# Side-chain swaps in a minibinder against MJ1399

An arginine on a loop stood out in the binding site of the target, UPF0200 protein MJ1399 from Methanocaldococcus jannaschii. It lay against the second helix of a 77-residue minibinder, on a surface rich in other arginines. All structures and outcomes here came from computation, with nothing measured in the laboratory.

Target sequence: MLLIGITGMPGAGKSSAYEIAKKYNLPIVSMGDVVRYETKKRGLELTPENVGNTAIKLREEFGNEAIAVACLKYIEENLKDKEIVIVEGIRSLYEVNYFRKHKPLVLIAIHSSPLTRFERLKKRGREDDSANWEVFVERDLRELGFSIGHAIALADFVVVNEKSFEDCLNQLDNILQEILNNLEKYKKYNFIYETLR

Starting binder: SDDDILPDIDFDDESIDLDEIIDHLERFARRKARRYEREGEEGTPRGRRVALLYGILAGHGAYLSREELEEIYEELQ

Predicted complex (target, then binder):
């Protein structure tokens, strides 16, 4: 089985992964789907509070790679017969490293500049721009604190989403065709960035 | 209530990115929680609920479904 990981900052356009999954008839799993699956498995109803608490409990049990641990269990229980699975919502290098300890993973980063992401998110706000920018920066720094910046910088492919949604999809389509036409090459993608001592 | 107005969000419109919804709800919940704090109302049942919803959005908003985000939207009104 080959995993295709999708990462990117908030507002970068990660939702485009669902259109590509549909086009290629590939299973796609979000890290949120995994947390909700674990919530139900623990006998809890799907509420924002229960889902949030499940994410906390998973991190208490398994540390920084917690959601990736749960994601592999979900895949093994529900998708073990699939040759390729897309994993959307990777937020850290810890998760990438955990996946690669168990299965080959090709990582795709969807990147948009901070100003582009800010303008996309601001369209629905009513606050003044300085207050909105401060909140935007706080959120980005929180995401960077999860090590998402390391995952993005070390991605195998980068989509630059600065134009139309169609342009973003065309870049993703080209990457998917490269992967699918060279599966034996990418099934060897198990390289891990950690300090050996 | 309050001086903030939560924007209308069409949760049936699948073209609206979840990151946009999360951003709007988080910003609104943050402002509302801070207003409760300024007014000494953070310890009231409503003040505590708003703070909880903000914490969920800020820490775990990326894991919520569109339906779960809609539940938060309805509670924040």
């Amino acid at each position: 089985m080959l995993l295709i990981g999708i990462t990117g900052m908030p507002g970068a356009g990660k939702s485009s992964a669902y259109e590509i999954a549909k086009k290629y008839n590939l299973p796609i799993v979000s890290m949120g789907d995994v947390v909700r699956y674990e919530t139900k498995k623990r006998g809890l109803e799907l509420t924002p509070e229960n889902v949030g608490n499940t994410a906390i409990k998973l991190r208490e049990e398994f540390g920084n790679e917690a959601i990736a641990v749960a994601c592999l269990k979900y895949i093994e229980e529900n998708l073990k017969d699939k040759e390729i699975v897309i994993v959307e919502g990777i937020r850290s290098l810890y998760e990438v490293n955990y996946f690669r300890k168990h299965k080959p993973l090709v990582l795709i980063a969807i990147h948009s500049s901070p100003l582009t992401r800010f303008e996309r998110l601001k369209k629905r706000g009513r606050e003044d721009d300085s207050a909105n920018w401060e909140v935007f920066v706080e959120r980005d720094l929180r995401e960077l604190g999860f090590s998402i910046g390391h995952a993005i910088a070390l991605a195998d492919f980068v989509v630059v989403n600065e134009k139309s949604f169609e342009d973003c999809l065309n870049q993703l389509d080209n990457i998917l065709q490269e992967i699918l036409n060279n599966l034996e090459k990418y099934k060897k993608y198990n390289f891990i960035y950690e300090t050996l001592r | 209530s309050d001086d903030d107005i939560l924007p209308d969000i069409d949760f049936d419109d699948e073209s609206i990115d979840l990151d946009e919804i999360i951003d709007h709800l988080e910003r609104f919940a943050r402002r509302k929680a801070r207003r409760y704090e300024r007014e000494g109302e953070e310890g009231t049942p409503r003040g505590r609920r708003v703070a909880l919803l903000y914490g969920i959005l800020a820490g775990h908003g990326a894991y919520l479904s569109r339906e779960e985000l809609e539940e938060i939207y309805e509670e924040l009104q």

Each mutant was built on the best design so far, the incumbent, and compared with it. Swaps always refer to the binder and were carried forward only where stated.

## 1. E67D

E67D left the ranking about the same. Neither acid made a steady target contact from this position in helix 3, so shortening the side chain probably had little to disturb.

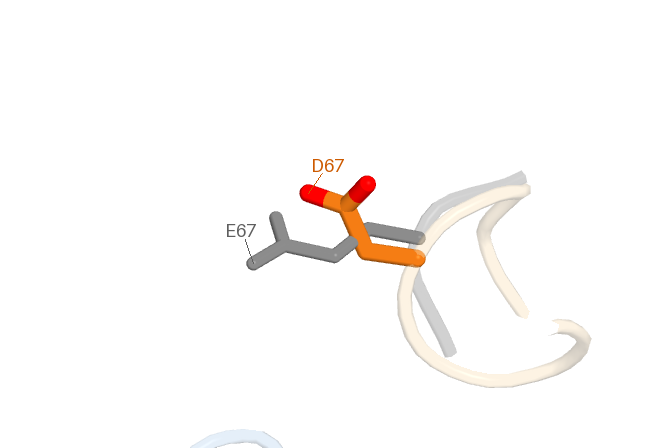
E67D, with the old side chain gray and the new one orange; target residues, blue in close-ups, were too distant to draw. These views use one predicted model apiece and draw its polar contacts as dashes; some don't hold up in repeat predictions, and the text doesn't count them.

## 2. D4W

With D4W, predicted binding hardly changed. Tryptophan offers a broad surface for burial, but on this N-terminal loop it found no lasting target partner, just like the aspartate.

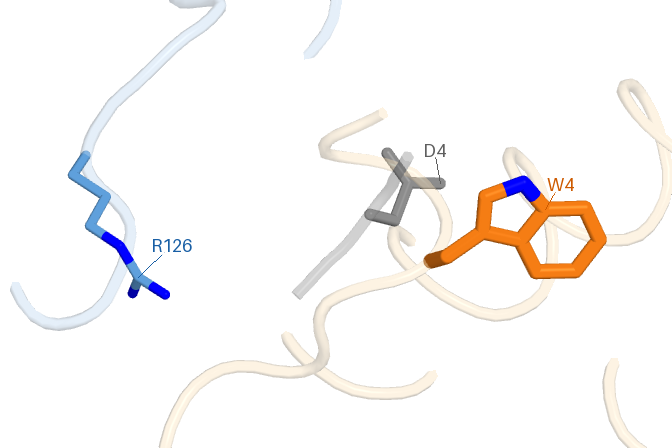
D4W with target R126.

## 3. D3W + R30F + A62E

The mutant D3W + R30F + A62E ranked slightly lower. In helix 1, F30 rested against target E134 and V135 but gave up arginine's salt bridge to E138. In helix 2, E62 paired with target R91 while approaching the like charge of E143. Position 3 stayed peripheral. The electrostatic costs may have narrowly outweighed the gains.

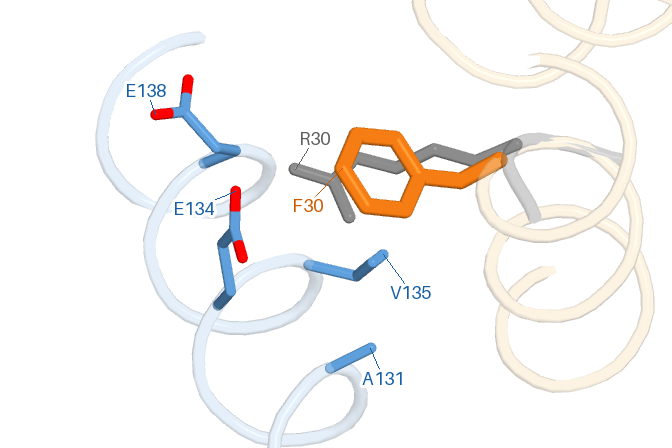
R30F with target E134, V135 and E138.

## 4. I22Q + H24A + R31H

The modelled interface deteriorated sharply with I22Q + H24A + R31H, all in helix 1. Q22 lost a faint contact with target R139, A24 still touched target R124, and H31 gained hydrogen bonds to target R126 and D129. These contacts did not explain so large a drop.

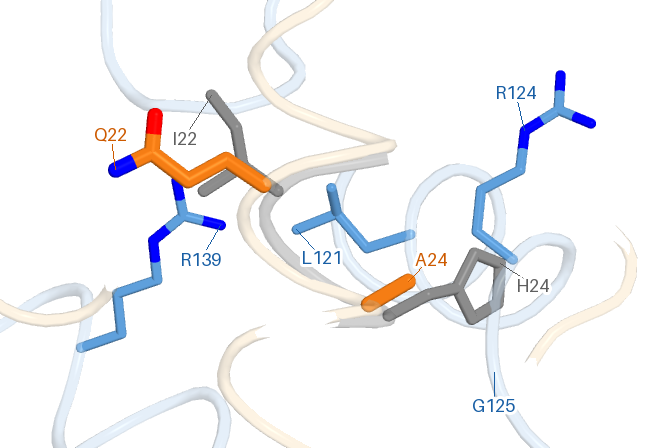
I22Q + H24A with target L121, R124 and R139.

## 5. I5D + D19Y

I5D + D19Y was predicted to impair binding. Position 5 made no steady contact either way. In helix 1, D19 had bonded to the backbone of target G11 and paired with K14; tyrosine traded these for wider packing and a hydrogen bond to target R139. A compact carboxylate probably suited that spot better.

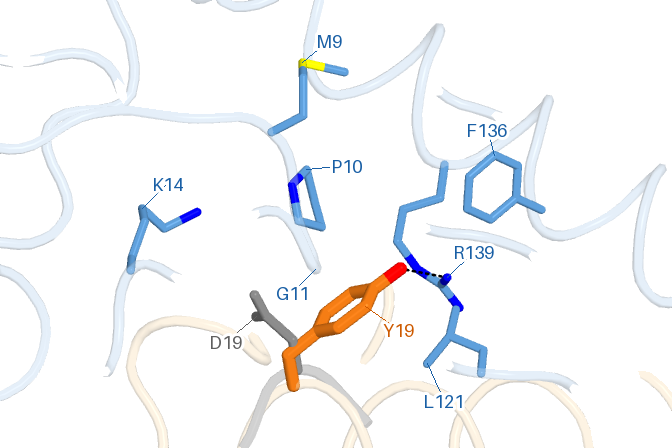
D19Y with target P10, G11, K14 and R139.

## 6. D23V + H60F

By the model, D23V + H60F was less likely to bind. V23 in helix 1 still touched target L121 but lost the salt bridge to R139 without reaching anything new, a possible cause. F60 in helix 2 met the same target residues as histidine had.

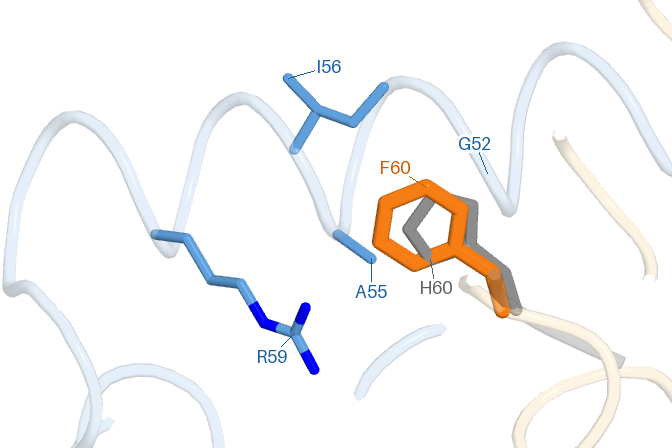
H60F with target G52, A55 and I56.

## 7. Y63Q + E68H

Y63Q + E68H ranked far lower, and the binder could not be placed reliably. In helix 2, Y63 had nestled among target M31, G32, V35 and A55, hydrogen bonding to R59 and R91. In helix 3, E68 had touched only target P48. Losing the tyrosine seemed the likelier cause, though this pair could not show it.

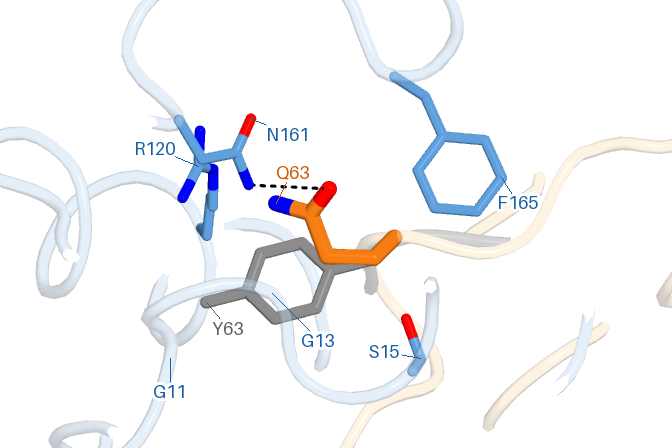
Y63Q, with the old binder laid onto the new pose, near target G11, S15 and R120.

## 8. D3I + I5Y + R27Y

The modelled interface was about as good with D3I + I5Y + R27Y as without. Neither loop swap engaged the target. Y27 in helix 1 spread across target R126, A131, N132 and V135 but lost arginine's hydrogen bond to N132, perhaps an even trade.

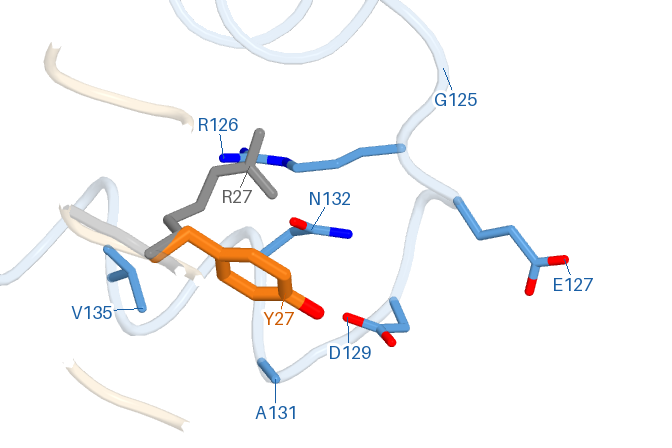
R27Y with target R126, A131, N132 and V135.

## 9. Y63Q

Alone, Y63Q was predicted to impair binding severely. Glutamine kept the backbone hydrogen bond to target R36 and still touched G32 and V35. It lost the packing against target M31, A55 and R91 and the hydrogen bonds to R59 and R91. A flexible amide apparently could not replace a ring that both filled the pocket and positioned a hydroxyl.

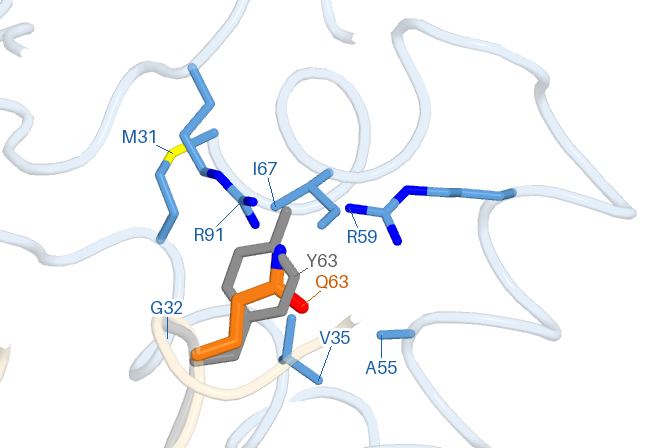
Y63Q with target M31, V35, R59 and R91.

## 10. R27V

R27V improved the modelled interface slightly and became the incumbent. Valine kept the contact with target V135 and dropped the hydrogen bond to N132. Nearby, binder R30 gained a salt bridge to target E134, while binder D23 and E26 lost theirs to target R139. These mixed changes offered no clear explanation.

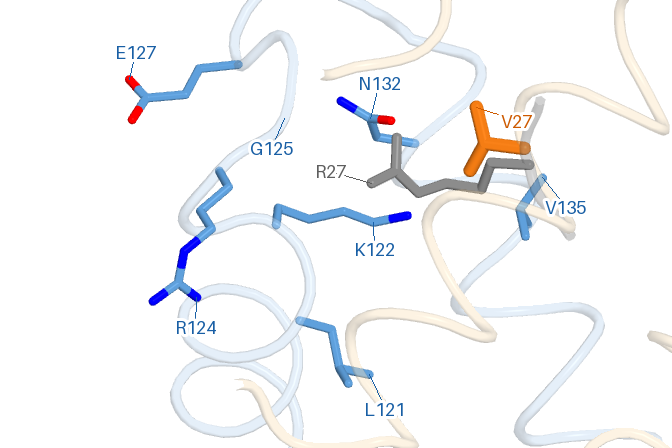
R27V with target N132 and V135.

## 11. E20W + L52R + Y63M

The combination E20W + L52R + Y63M ranked lower. R52 in helix 2 gained a salt bridge to target E49, but W20 in helix 1 lost one to target R124. M63 touched target M31 and G32 without tyrosine's hydrogen bonds to R59 and R91. Either loss could have been responsible.

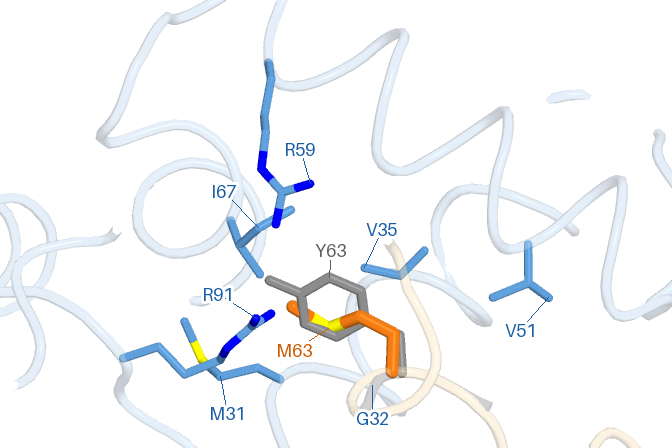
Y63M with target M31, G32, R59 and R91.

## 12. S65D + E68L

S65D + E68L was predicted to improve binding, and both swaps were carried forward. In the loop before helix 3, serine had merely touched target R36, whereas aspartate added a salt bridge. L68 extended its position's contact from target P48 to L46 and T47. Both charge pairing and nonpolar packing plausibly helped.

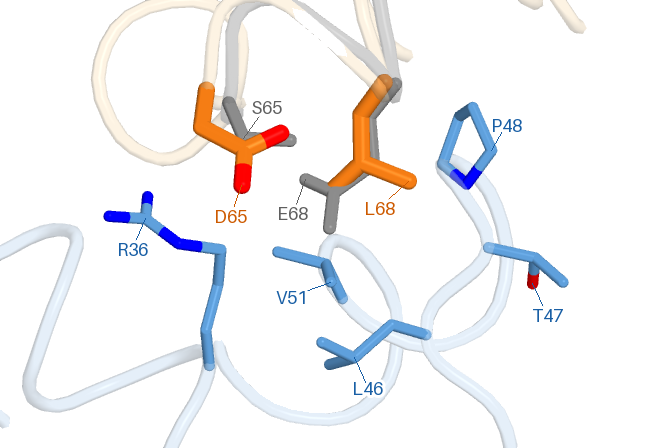
S65D + E68L with target R36, L46, T47 and P48.

## 13. H24Q + L52Y + L64R

The model judged H24Q + L52Y + L64R far less likely to bind and gave no trustworthy arrangement of the complex. Previously, H24 had contacted target L121, R124 and G125, and L52 target E49. Loop residue L64 had covered target P48 and V51. A charge on that nonpolar patch might have been costly, but no swap was isolated.

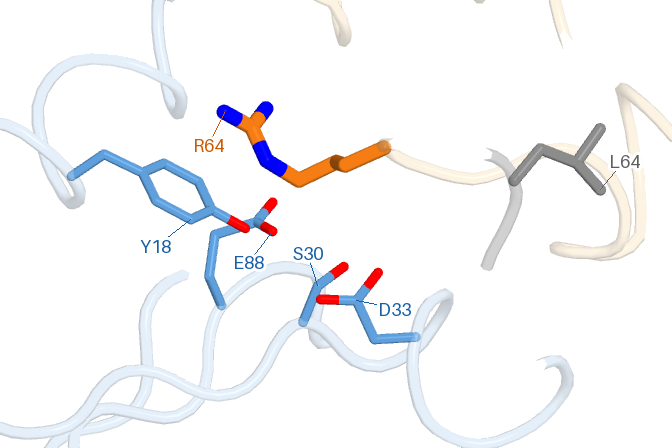
L64R, with the old binder laid onto the new pose, near target Y18, S30, D33 and E88.

## 14. D8E + D23F + A62D

D8E + D23F + A62D ranked higher and replaced the incumbent. Where D23 had touched only target L121, phenylalanine also reached K122, N132, V135 and F136. D62 formed salt bridges with target R91 and R139, despite nearby E143; alanine had simply leaned on R91. Position 8 made no steady contact. Aromatic burial and charge pairing may both have contributed.

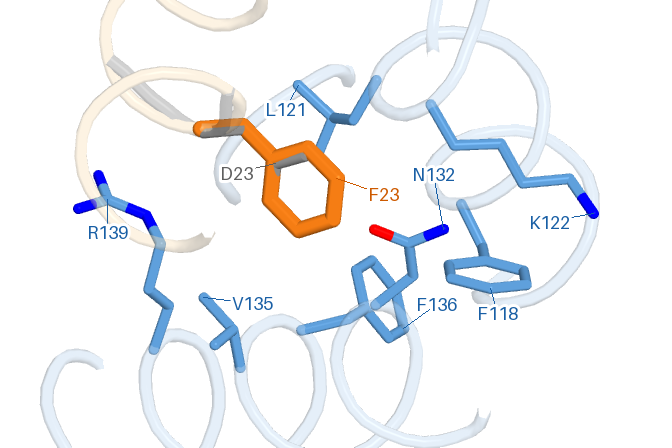
D23F with target L121, K122, N132, V135 and F136.

## 15. H60A

H60A had little effect on predicted binding. Histidine had lain against target G52 and I56, while alanine only grazed G52 and A55. The ring's packing apparently added little.

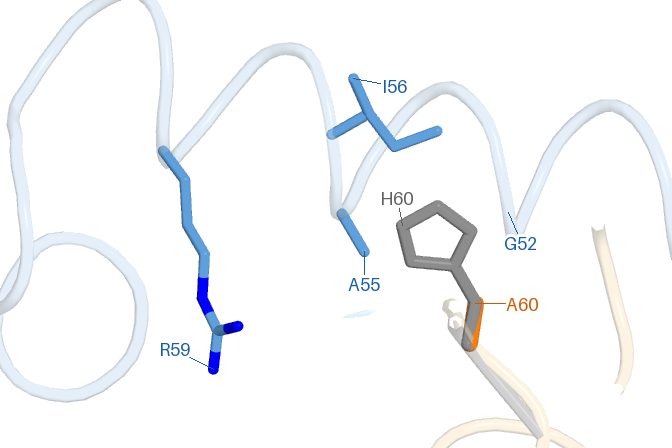
H60A with target G52, A55 and I56.

## 16. I5E + D17E + A58S

The ranking held steady with I5E + D17E + A58S. In the N-terminal loop, E5 just brushed target R126, and E17 preserved the hydrogen bond to target S15. Position 58 in helix 2 bonded to target R142 through its backbone, which serine supplied as alanine had.

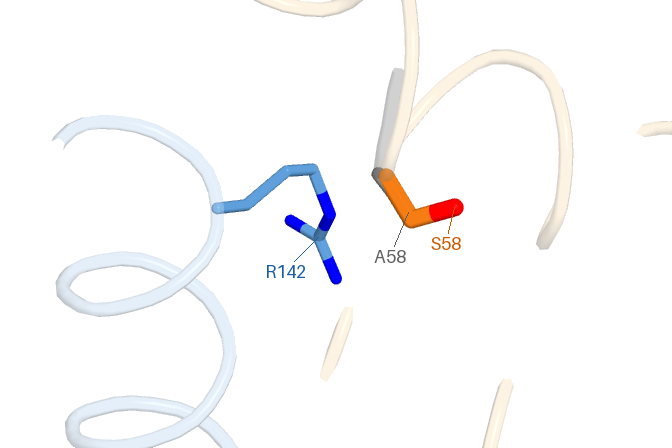
A58S with target R142.

## 17. D17E

By itself, D17E was about as likely to bind as the incumbent, by the model. Both acids hydrogen bonded to target S15, suggesting that the binder's loop could accommodate the extra length.

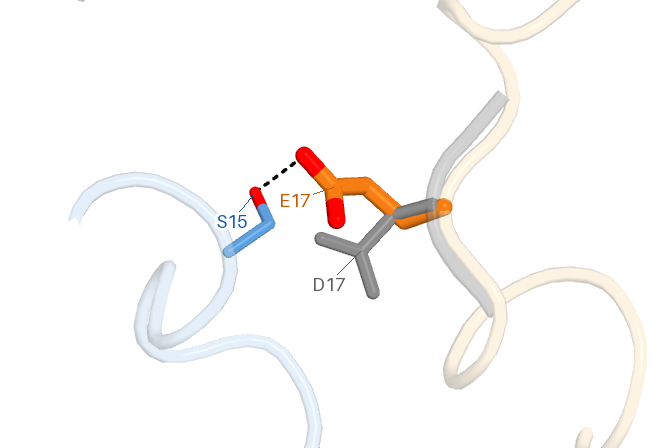
D17E with target S15.

## 18. A58D + E71I

With A58D + E71I, the modelled interface deteriorated. D58 added a salt bridge to target R142, and I71 in helix 3 settled against target P48, which glutamate had only skimmed. These gains did not explain the result, although elsewhere binder R30 and H60 lost packing against target V135 and I56, respectively.

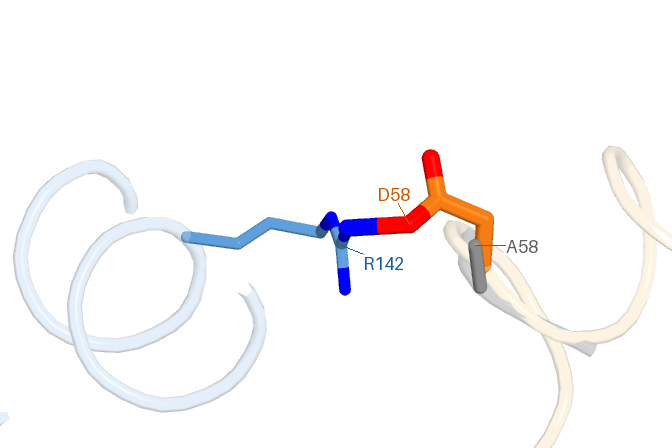
A58D with target R142.

## 19. I5R + E20D + I22Q

I5R + E20D + I22Q was predicted to impair binding. Positions 5 and 22 had little or no target contact before or after. D20 still touched target R124 but lost the salt bridge to it and the packing against L121, suggesting that aspartate was too short.

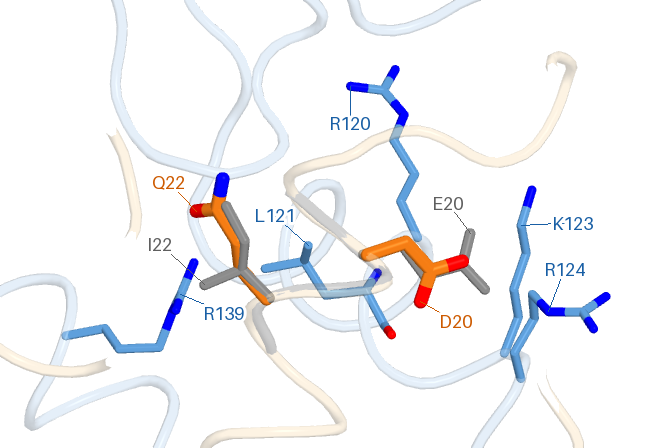
E20D + I22Q with target L121, R124 and R139.

## What the target wants from a binder

The best design was mutant 14, which ranked far higher than the start and carried D8E + D23F + R27V + A62D + S65D + E68L.

Final binder: SDDDILPEIDFDDESIDLDEIIFHLEVFARRKARRYEREGEEGTPRGRRVALLYGILAGHGDYLDRELLEEIYEELQ

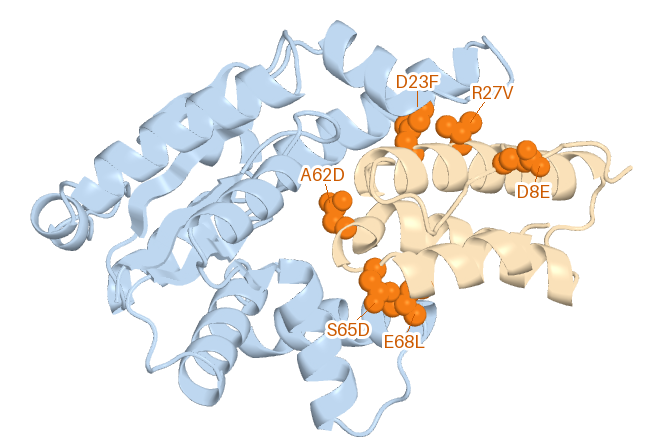
The final complex, with the target pale blue, the binder pale orange and side chains that differ from the start as orange spheres.

The predictions most clearly favored keeping tyrosine at binder position 63, packed against target M31 and V35 and bonded to R59 and R91. They slightly preferred valine to arginine at 27. Combined swaps supported phenylalanine at 23 for the patch around target L121 and F136, leucine at 68 beside target P48, and aspartates at 62 and 65 facing target arginines. They also suggested retaining binder D19, E20 and L64.

The predictions argued against glutamine at 63 and, less directly, against methionine there, a charge at 64, bulk at 19 or a shorter acid at 20. Binder positions 4, 17, 60 and 67 tolerated their single swaps. Overall, the model favored nonpolar anchors flanked by acids within reach of the target's basic residues, though an added salt bridge did not guarantee a higher rank.